# Mutating a minibinder against a bacterial YqgF/RNase H-like protein

The starting design is a 79-residue minibinder that lays its first helix across the target, a bacterial YqgF/RNase H-like domain-containing protein. All structures and binding effects described here are computed, and none has been measured.

Target sequence: MKKIISCDVGTKFHGFALSDSSQKFVVKSWTKRILDSSSDLICSEAVDNDVSLIAIGLPMRMSGGDSDMSIHVKSIAKKLKKRGFEVFFVDERLTTDRSLDTDERNKKSAELILEIALKKKEYQDRLLD

Starting design: QRLEKKIRKLEDLLFLLDFDFQNYFVDNYDYAADDYDDDDDDDEYVVVDGEDEVVIYYILLVEFLEKNFDFIMRILSSL

A model of the two together, with the target as the first chain:
């Protein structure tokens, strides 16, 4: 089973969370400052954790249309796919958190994104057998 | 007891289909429209008329359901 790394894409920082190899638990979460490129940072964090499967939060508007950030996230995903990563989206409209600390909010959001991805796997497994 | 199990199974199916269709739509709608410009990183943001998006949404939904038909019918038959 492949580990999943999740990413909450930000403007100054990315939030990350990592699953175990059985895709059942969130093992850790962290943040990293974006120095040059959003996609390069995500790539380096995935490589550093030996992960090729990436769940990216998709920040659609509540009305369902694209936001400036959702367009940016889609562009990042295309770059990561070109680099050979498996990338899928998790709807961030399901991950609301009103934490005051921006660093803690990014960690929490990445954990919620990953939890939704793990839930999807759990439901899929339950339906198949 | 049995009704609750059937409801849970339907809820799981709907969650899975919604999740997978969102990803299918994003992957296929962006691909079909995105190659209009020839630059991957500097694509101009173009606001597409919602009518074309609705037609494309329906087309992609039908394709998605066709690809997953056997799975969906297997789950529904097991209720």
């Amino acid at each position: 089973m492949k580990k999943i790394i999740s990413c909450d894409v930000g403007t100054k920082f990315h939030g990350f969370a990592l699953s175990d190899s059985s895709q059942k638990f969130v093992v850790k979460s962290w943040t990293k400052r974006i120095l040059d490129s959003s996609s390069d940072l995500i790539c380096s964090e995935a490589v550093d954790n030996d992960v090729s499967l990436i769940a990216i939060g998709l920040p659609m508007r509540m009305s369902g249309g694209d936001s400036d950030m959702s367009i940016h996230v889609k562009s990042i995903a295309k770059k990561l796919k070109k680099r050979g990563f498996e990338v899928f989206f998790v709807d961030e409209r399901l991950t609301t958190d009103r934490s005051l600390d921006t660093d803690e909010r990014n960690k929490k959001s990445a954990e919620l994104i990953l939890e939704i991805a793990l839930k999807k796997k759990e439901y899929q497994d339950r339906l198949l057998d | 007891q049995r009704l609750e199990k059937k409801i849970r199974k339907l809820e799981d199916l709907l969650f899975l289909l919604d999740f997978d269709f969102q990803n299918y739509f994003v992957d296929n709608y962006d691909y079909a429209a995105d190659d209009y410009d020839d630059d991957d990183d500097d694509d101009e943001y173009v606001v597409v008329d919602g009518e074309d998006e609705v037609v494309i949404y329906y087309i992609l939904l039908v394709e998605f359901l066709e690809k997953n038909f056997d799975f969906i019918m297997r789950i529904l038959s097991s209720l």

Along helix 1, binder K9, D12, L13, F15 and L16 lie against the target's C-terminal helical region, from K119 to L127. Binder F19, Q22, N23 and V26 reach the target strand spanning F88 to D91, where N23 hydrogen-bonds to the backbone of F89. Binder D12, D20 and D27 form salt bridges with target R126, K120 and K81, respectively, while binder R8 sits near the like-charged R126. From helix 2, binder I75 touches target L127.

Each mutant is made from, and compared with, the best design so far, called the parent.

## Q22->F

Problem: What does Q22->F do in the binder's first helix?

Solution: The mutant outperforms the starting design in silico and becomes the parent. Q22 rests only against target D91, whereas F22 also reaches L58, M60 and F89, and binder V26 gains contact with L58. The ring probably helps by covering a hydrophobic patch that glutamine leaves unused.

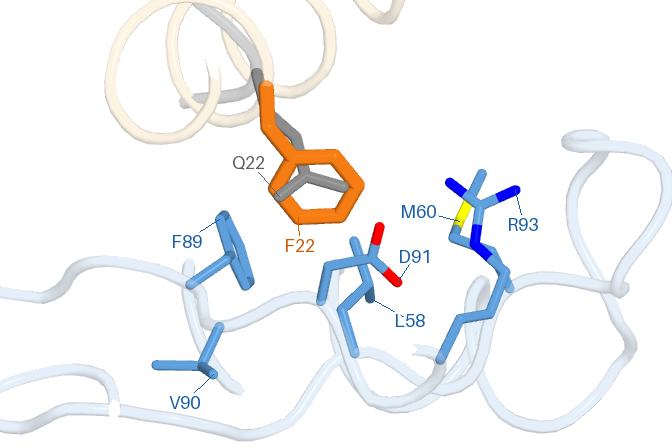
Q22->F near target L58, M60, F89 and D91, with the old side chain gray, the new one orange and target residues blue. Here and below, any dashes link polar atoms that lie close in one sampled model; the description keeps to bonds found in a majority of the models.

## D12->E and E44->A

Problem: How does the binder fare with D12->E in helix 1 and E44->A in a loop?

Solution: The modelled interface improves, and both mutations are carried forward. E12 keeps the contacts with target Y123 and L127 and the salt bridge to R126, and its longer side chain now also packs against that arginine. Binder position 44 has no stable target contact in either form. The extra reach is a plausible cause, but the two effects cannot be separated.

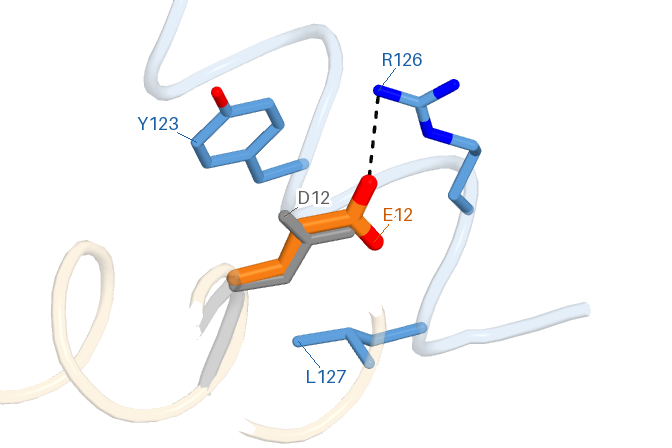
D12->E beside target Y123, R126 and L127.

## F15->L

Problem: What follows from F15->L in helix 1?

Solution: The mutant underperforms badly in silico, so the parent stays. F15 lies against target K119, K120 and Y123, but with leucine the binder has no reliable modelled placement. A flat ring may cover the lysines' hydrocarbon stems and the tyrosine in a way that a smaller, branched side chain cannot.

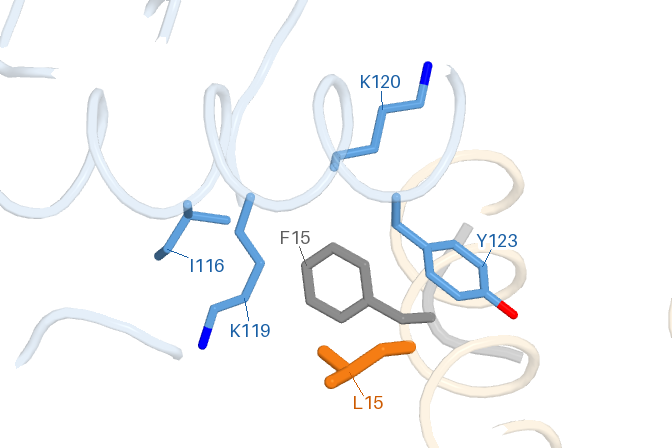
F15->L with target I116, K119, K120 and Y123.

## F19->Q and F71->M

Problem: What is the effect of combining F19->Q in helix 1 with F71->M in helix 2?

Solution: The predicted effect is strongly negative, and neither mutation is kept. In the parent, F19 nestles among target F88, V90, I116, A117 and K120, while Q19 only grazes I116 and K120. Binder position 71 shifts its contact from target L127 to L128. Vacating the largely hydrophobic site around F19 looks costly, though M71 may share the blame.

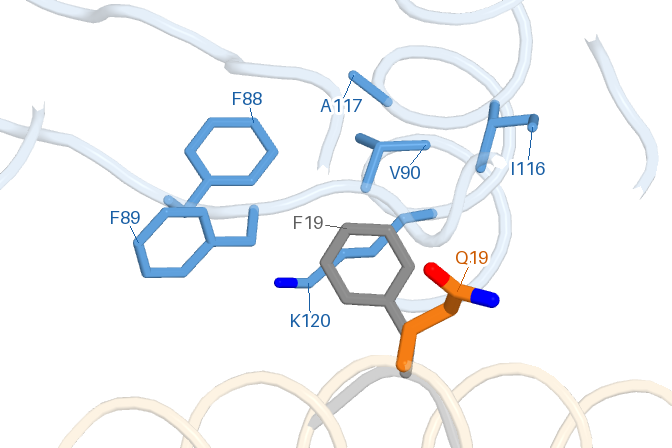
F19->Q amid target F88, V90, I116, A117 and K120.

## E12->Q

Problem: How does the binder respond to E12->Q in helix 1?

Solution: This mutation is predicted to diminish binding sharply and is dropped. E12 packs against target Y123, R126 and L127 and pairs its charge with R126; the mutant's position on the target is uncertain. Glutamine is similar in size but neutral, which suggests that the negative charge matters here.

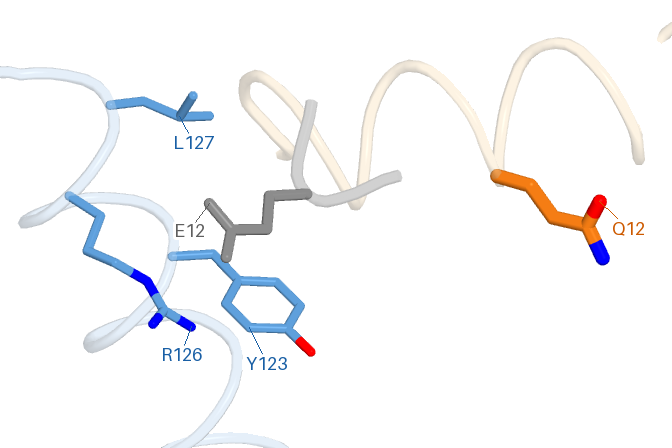
E12->Q near target Y123, R126 and L127, with the mutant laid onto the parent's pose.

## L3->E

Problem: What does L3->E do near the binder's N-terminus?

Solution: The mutant performs about like the parent in silico, and L3 stays. Neither side chain makes lasting contact with the target, which probably explains why exchanging a hydrophobic residue for a charged one matters so little.

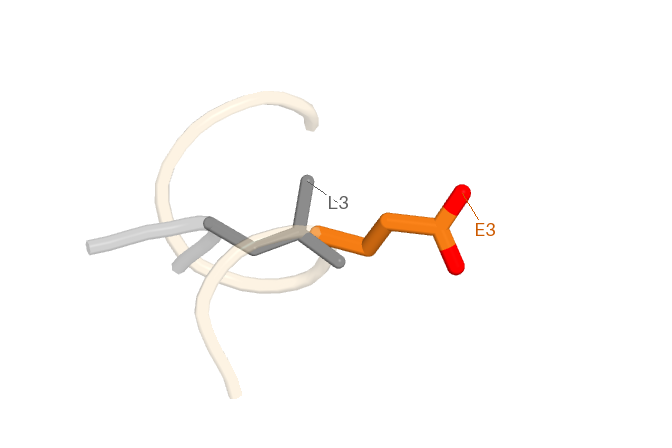
L3->E, with no target residue close enough to be drawn.

## E12->D and I75->V

Problem: What happens with E12->D in helix 1 and I75->V in helix 2?

Solution: The modelled interface deteriorates, so the parent is retained. D12 preserves the salt bridge to target R126 but no longer packs against it, and V75 still touches target L127, as I75 does. Each side chain is a carbon shorter, and either could loosen the fit.

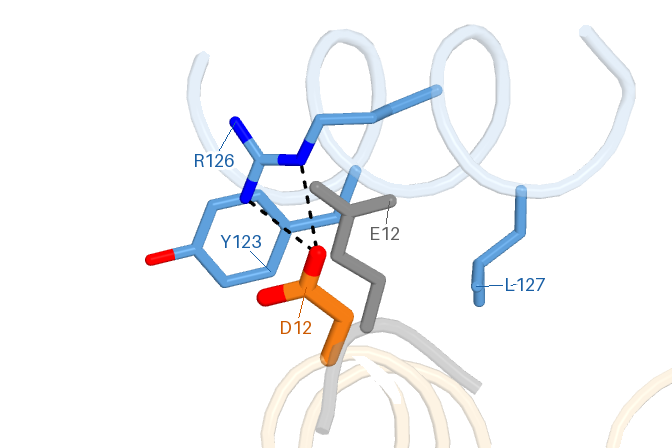
E12->D alongside target Y123, R126 and L127.

## F15->Y

Problem: How does F15->Y in helix 1 compare with the parent?

Solution: It underperforms by a wide margin in silico and is set aside. F15 contacts target K119, K120 and Y123, yet adding a hydroxyl leaves the binder without a dependable pose. Together with the leucine mutant, this suggests that the site wants both the ring's shape and its nonpolar tip.

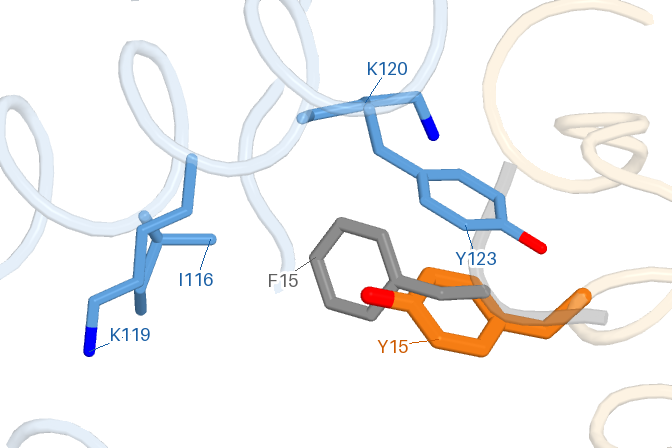
F15->Y next to target I116, K119, K120 and Y123.

## K9->G

Problem: What comes of K9->G in helix 1?

Solution: The predicted effect is severely negative, and K9 remains. The lysine leans on target L127, whereas the glycine mutant cannot be placed with confidence. Glycine removes that side chain and also tends to destabilize helices, so lost packing, a weakened helix or both could be responsible.

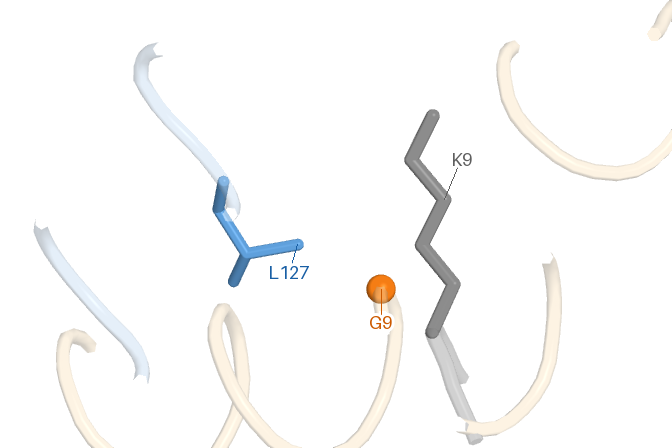
K9->G near target L127, with the mutant laid onto the parent's pose.

## D27->N

Problem: What does D27->N change in helix 1?

Solution: Predicted binding is essentially unchanged, and the parent stands. The salt bridge from D27 to target K81 becomes a hydrogen bond from N27, and a new salt bridge appears between binder D40 and target K82. A neutral polar partner may be enough for K81, or the new pair may compensate.

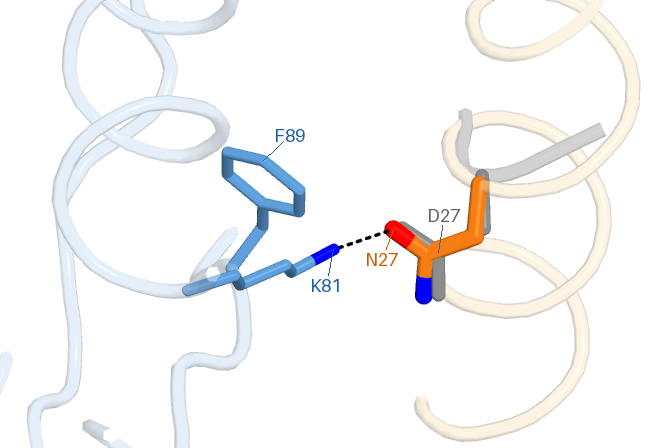
D27->N with target K81 and F89.

## E12->D and F71->I

Problem: How does the binder fare with E12->D in helix 1 and F71->I in helix 2?

Solution: The modelled interface deteriorates greatly, and both mutations are discarded. D12 again keeps its salt bridge to target R126 without packing against it. Binder I71 loses the contact that F71 makes with target L127; binder L13 also leaves L127, while binder L16 gains target Y123 and L127. The drop exceeds that of the mutant pairing D12 with V75, hinting that F71 supports this region, though it is not tested alone.

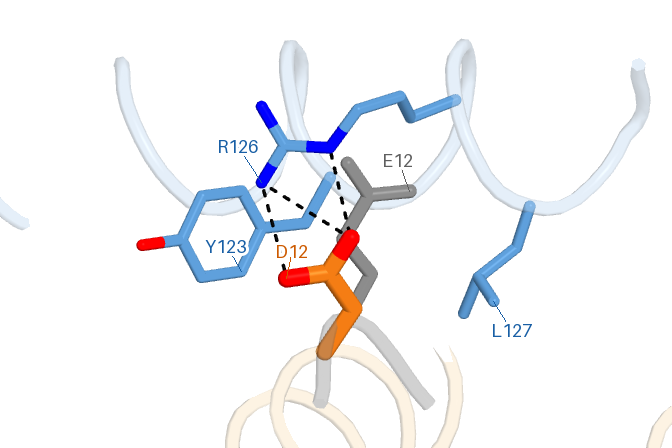
E12->D close to target Y123, R126 and L127.

## D20->E

Problem: What is the effect of D20->E in helix 1?

Solution: The mutant roughly matches the parent in silico and is not adopted. E20 retains the salt bridge to target K120 and adds packing against it, while binder L16 picks up target L127. These added contacts bring no clear predicted benefit.

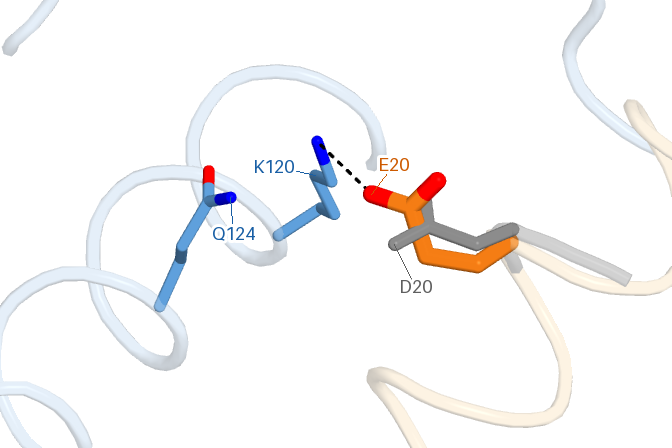
D20->E beside target K120 and Q124.

## F19->Y

Problem: What follows from F19->Y in helix 1?

Solution: The mutation is predicted to diminish binding, so F19 stays. Y19 still meets target F88, I116, A117 and K120 but loses V90. The hydroxyl probably suits this mostly nonpolar site poorly and keeps the ring from seating as well.

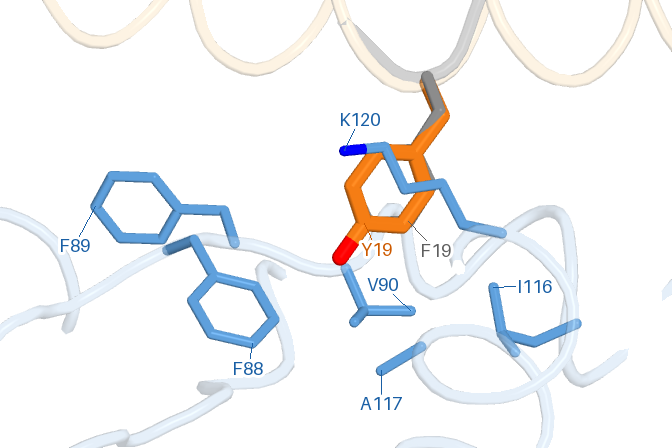
F19->Y among target F88, V90, I116, A117 and K120.

## F19->Y and N23->H

Problem: What happens when F19->Y is joined by N23->H in helix 1?

Solution: The predicted effect is strongly negative, and the parent is unchanged. The mutant has no trustworthy pose, so its contacts cannot be read. In the parent, F19 fills its hydrophobic site, and N23 packs against target F89 and hydrogen-bonds to its backbone. Since Y19 alone costs less, H23 appears to add harm, perhaps because its bulkier ring cannot reproduce that bond.

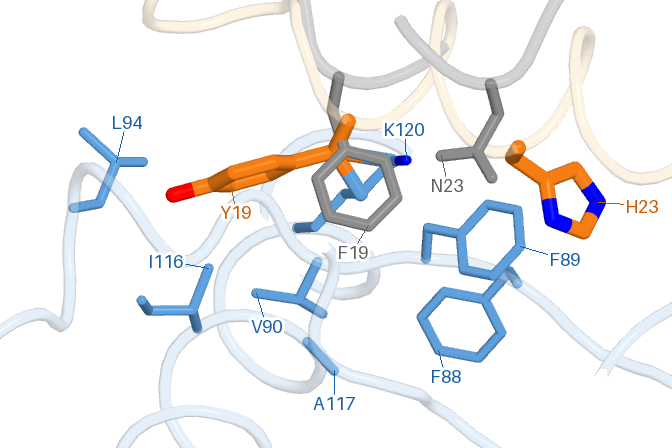
F19->Y and N23->H near target F88, F89, V90, I116 and K120.

## Y45->M

Problem: How does the binder respond to Y45->M in a loop?

Solution: The modelled interface holds about level, and Y45 is retained. The tyrosine touches target I71, while methionine has no consistent target contact. This loop contact seems to contribute little.

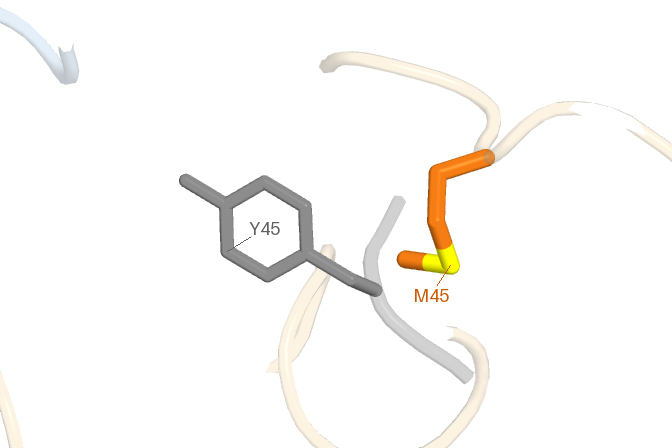
Y45->M, with the parent laid onto the mutant's pose and no target residue close enough to be drawn.

## D20->N

Problem: What does D20->N do in helix 1?

Solution: The predicted effect is roughly neutral, so D20 stays. N20 gives up the salt bridge and only brushes target K120. With glutamate also making little difference, this charge pair appears dispensable, unlike the one at binder position 12.

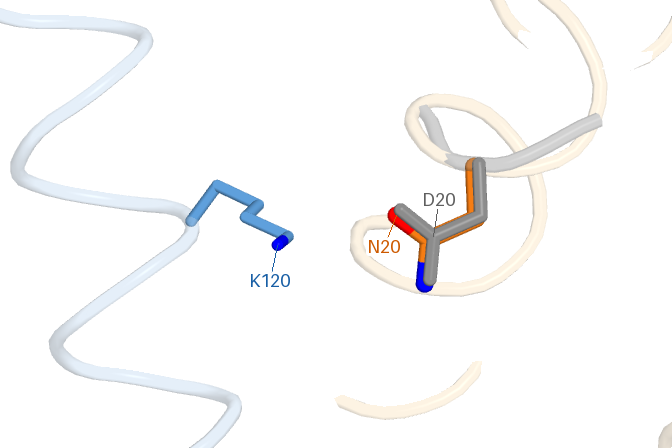
D20->N next to target K120.

## L16->V

Problem: How does L16->V in helix 1 compare with the parent?

Solution: It is predicted to boost binding, and the mutant becomes the parent. L16 contacts target K120 and Q124; V16 keeps Q124, releases K120 and meets Y123 and L127. The smaller side chain may let the helices settle together more snugly. Contacts alone do not explain the gain, since L16 also reaches L127 in mutants that show no improvement.

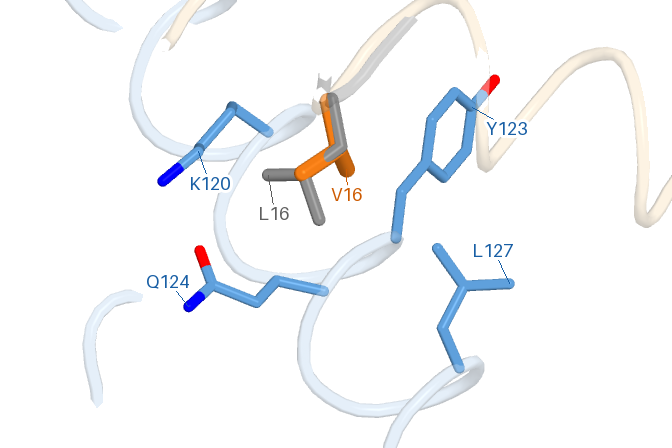
L16->V with target K120, Y123, Q124 and L127.

## I59->S

Problem: What comes of I59->S in helix 2?

Solution: The mutant is about even with the new parent in silico and is not carried forward. Neither residue engages the target consistently, so the change to a small polar side chain probably goes unfelt at the interface.

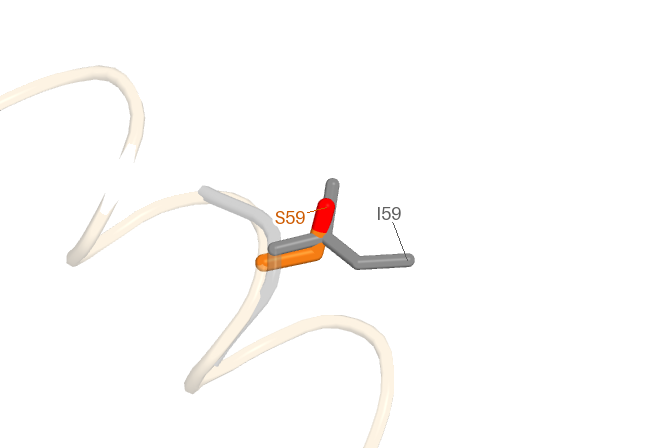
I59->S, with no target residue near enough to be drawn.

## D34->Y

Problem: What is the effect of D34->Y in helix 1?

Solution: Predicted binding hardly moves, and the parent stays. Neither aspartate nor tyrosine holds a contact with the target. An added ring seems to offer little without a surface to rest on.

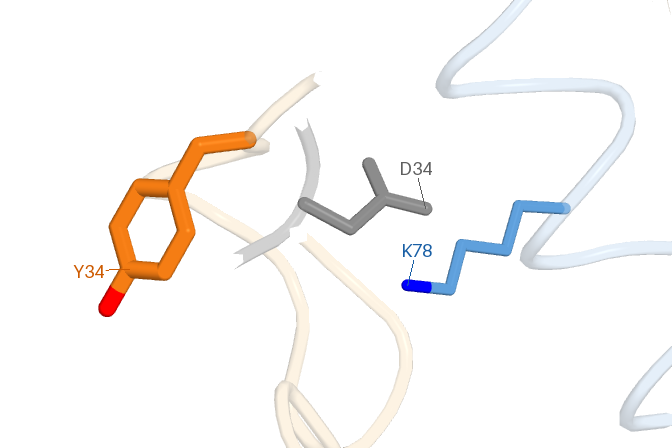
D34->Y near target K78.

## What this target wants from a binder

The best design overall carries Q22->F, D12->E, E44->A and L16->V. It far outperforms the starting design in silico, and its interface is modelled with confidence.

Final design: QRLEKKIRKLEELLFVLDFDFFNYFVDNYDYAADDYDDDDDDDAYVVVDGEDEVVIYYILLVEFLEKNFDFIMRILSSL

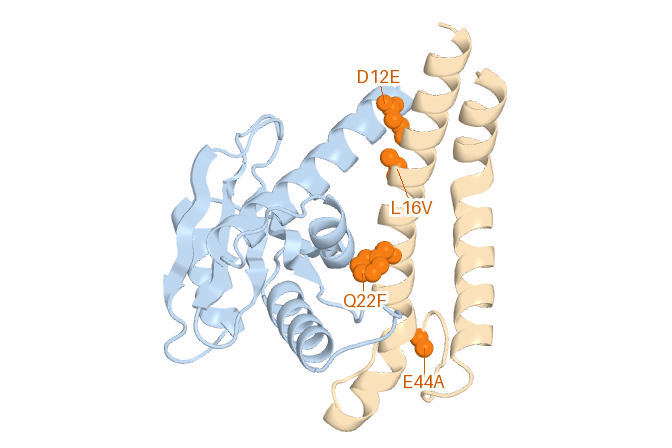
The whole final complex, with the target pale blue, the binder pale orange and side chains that differ from the start shown as orange spheres.

The predictions favor a helix presenting three phenylalanines: binder F15 against target K119, K120 and Y123; F19 among target F88, V90, I116, A117 and K120; and F22 over target L58, M60 and F89. Beside them, they favor keeping binder N23 for its hydrogen bond to the backbone of target F89.

Along the target's C-terminal region, the predictions favor a negative charge at binder position 12, probably glutamate, to pair with R126, and a compact valine at position 16. Binder K9, L13, F71 and I75 complete the packing around target L127, although their separate contributions are less certain. Binder positions 20 and 27 tolerate neutral amides, and the mutations tried at 3, 34, 45 and 59 make little difference.

The predictions argue against leucine at binder position 15, tyrosine at 15 or 19, glutamine at 12 and glycine at 9. On the weaker evidence of paired mutations, they also discourage glutamine at 19, histidine at 23 and replacing the ring at 71.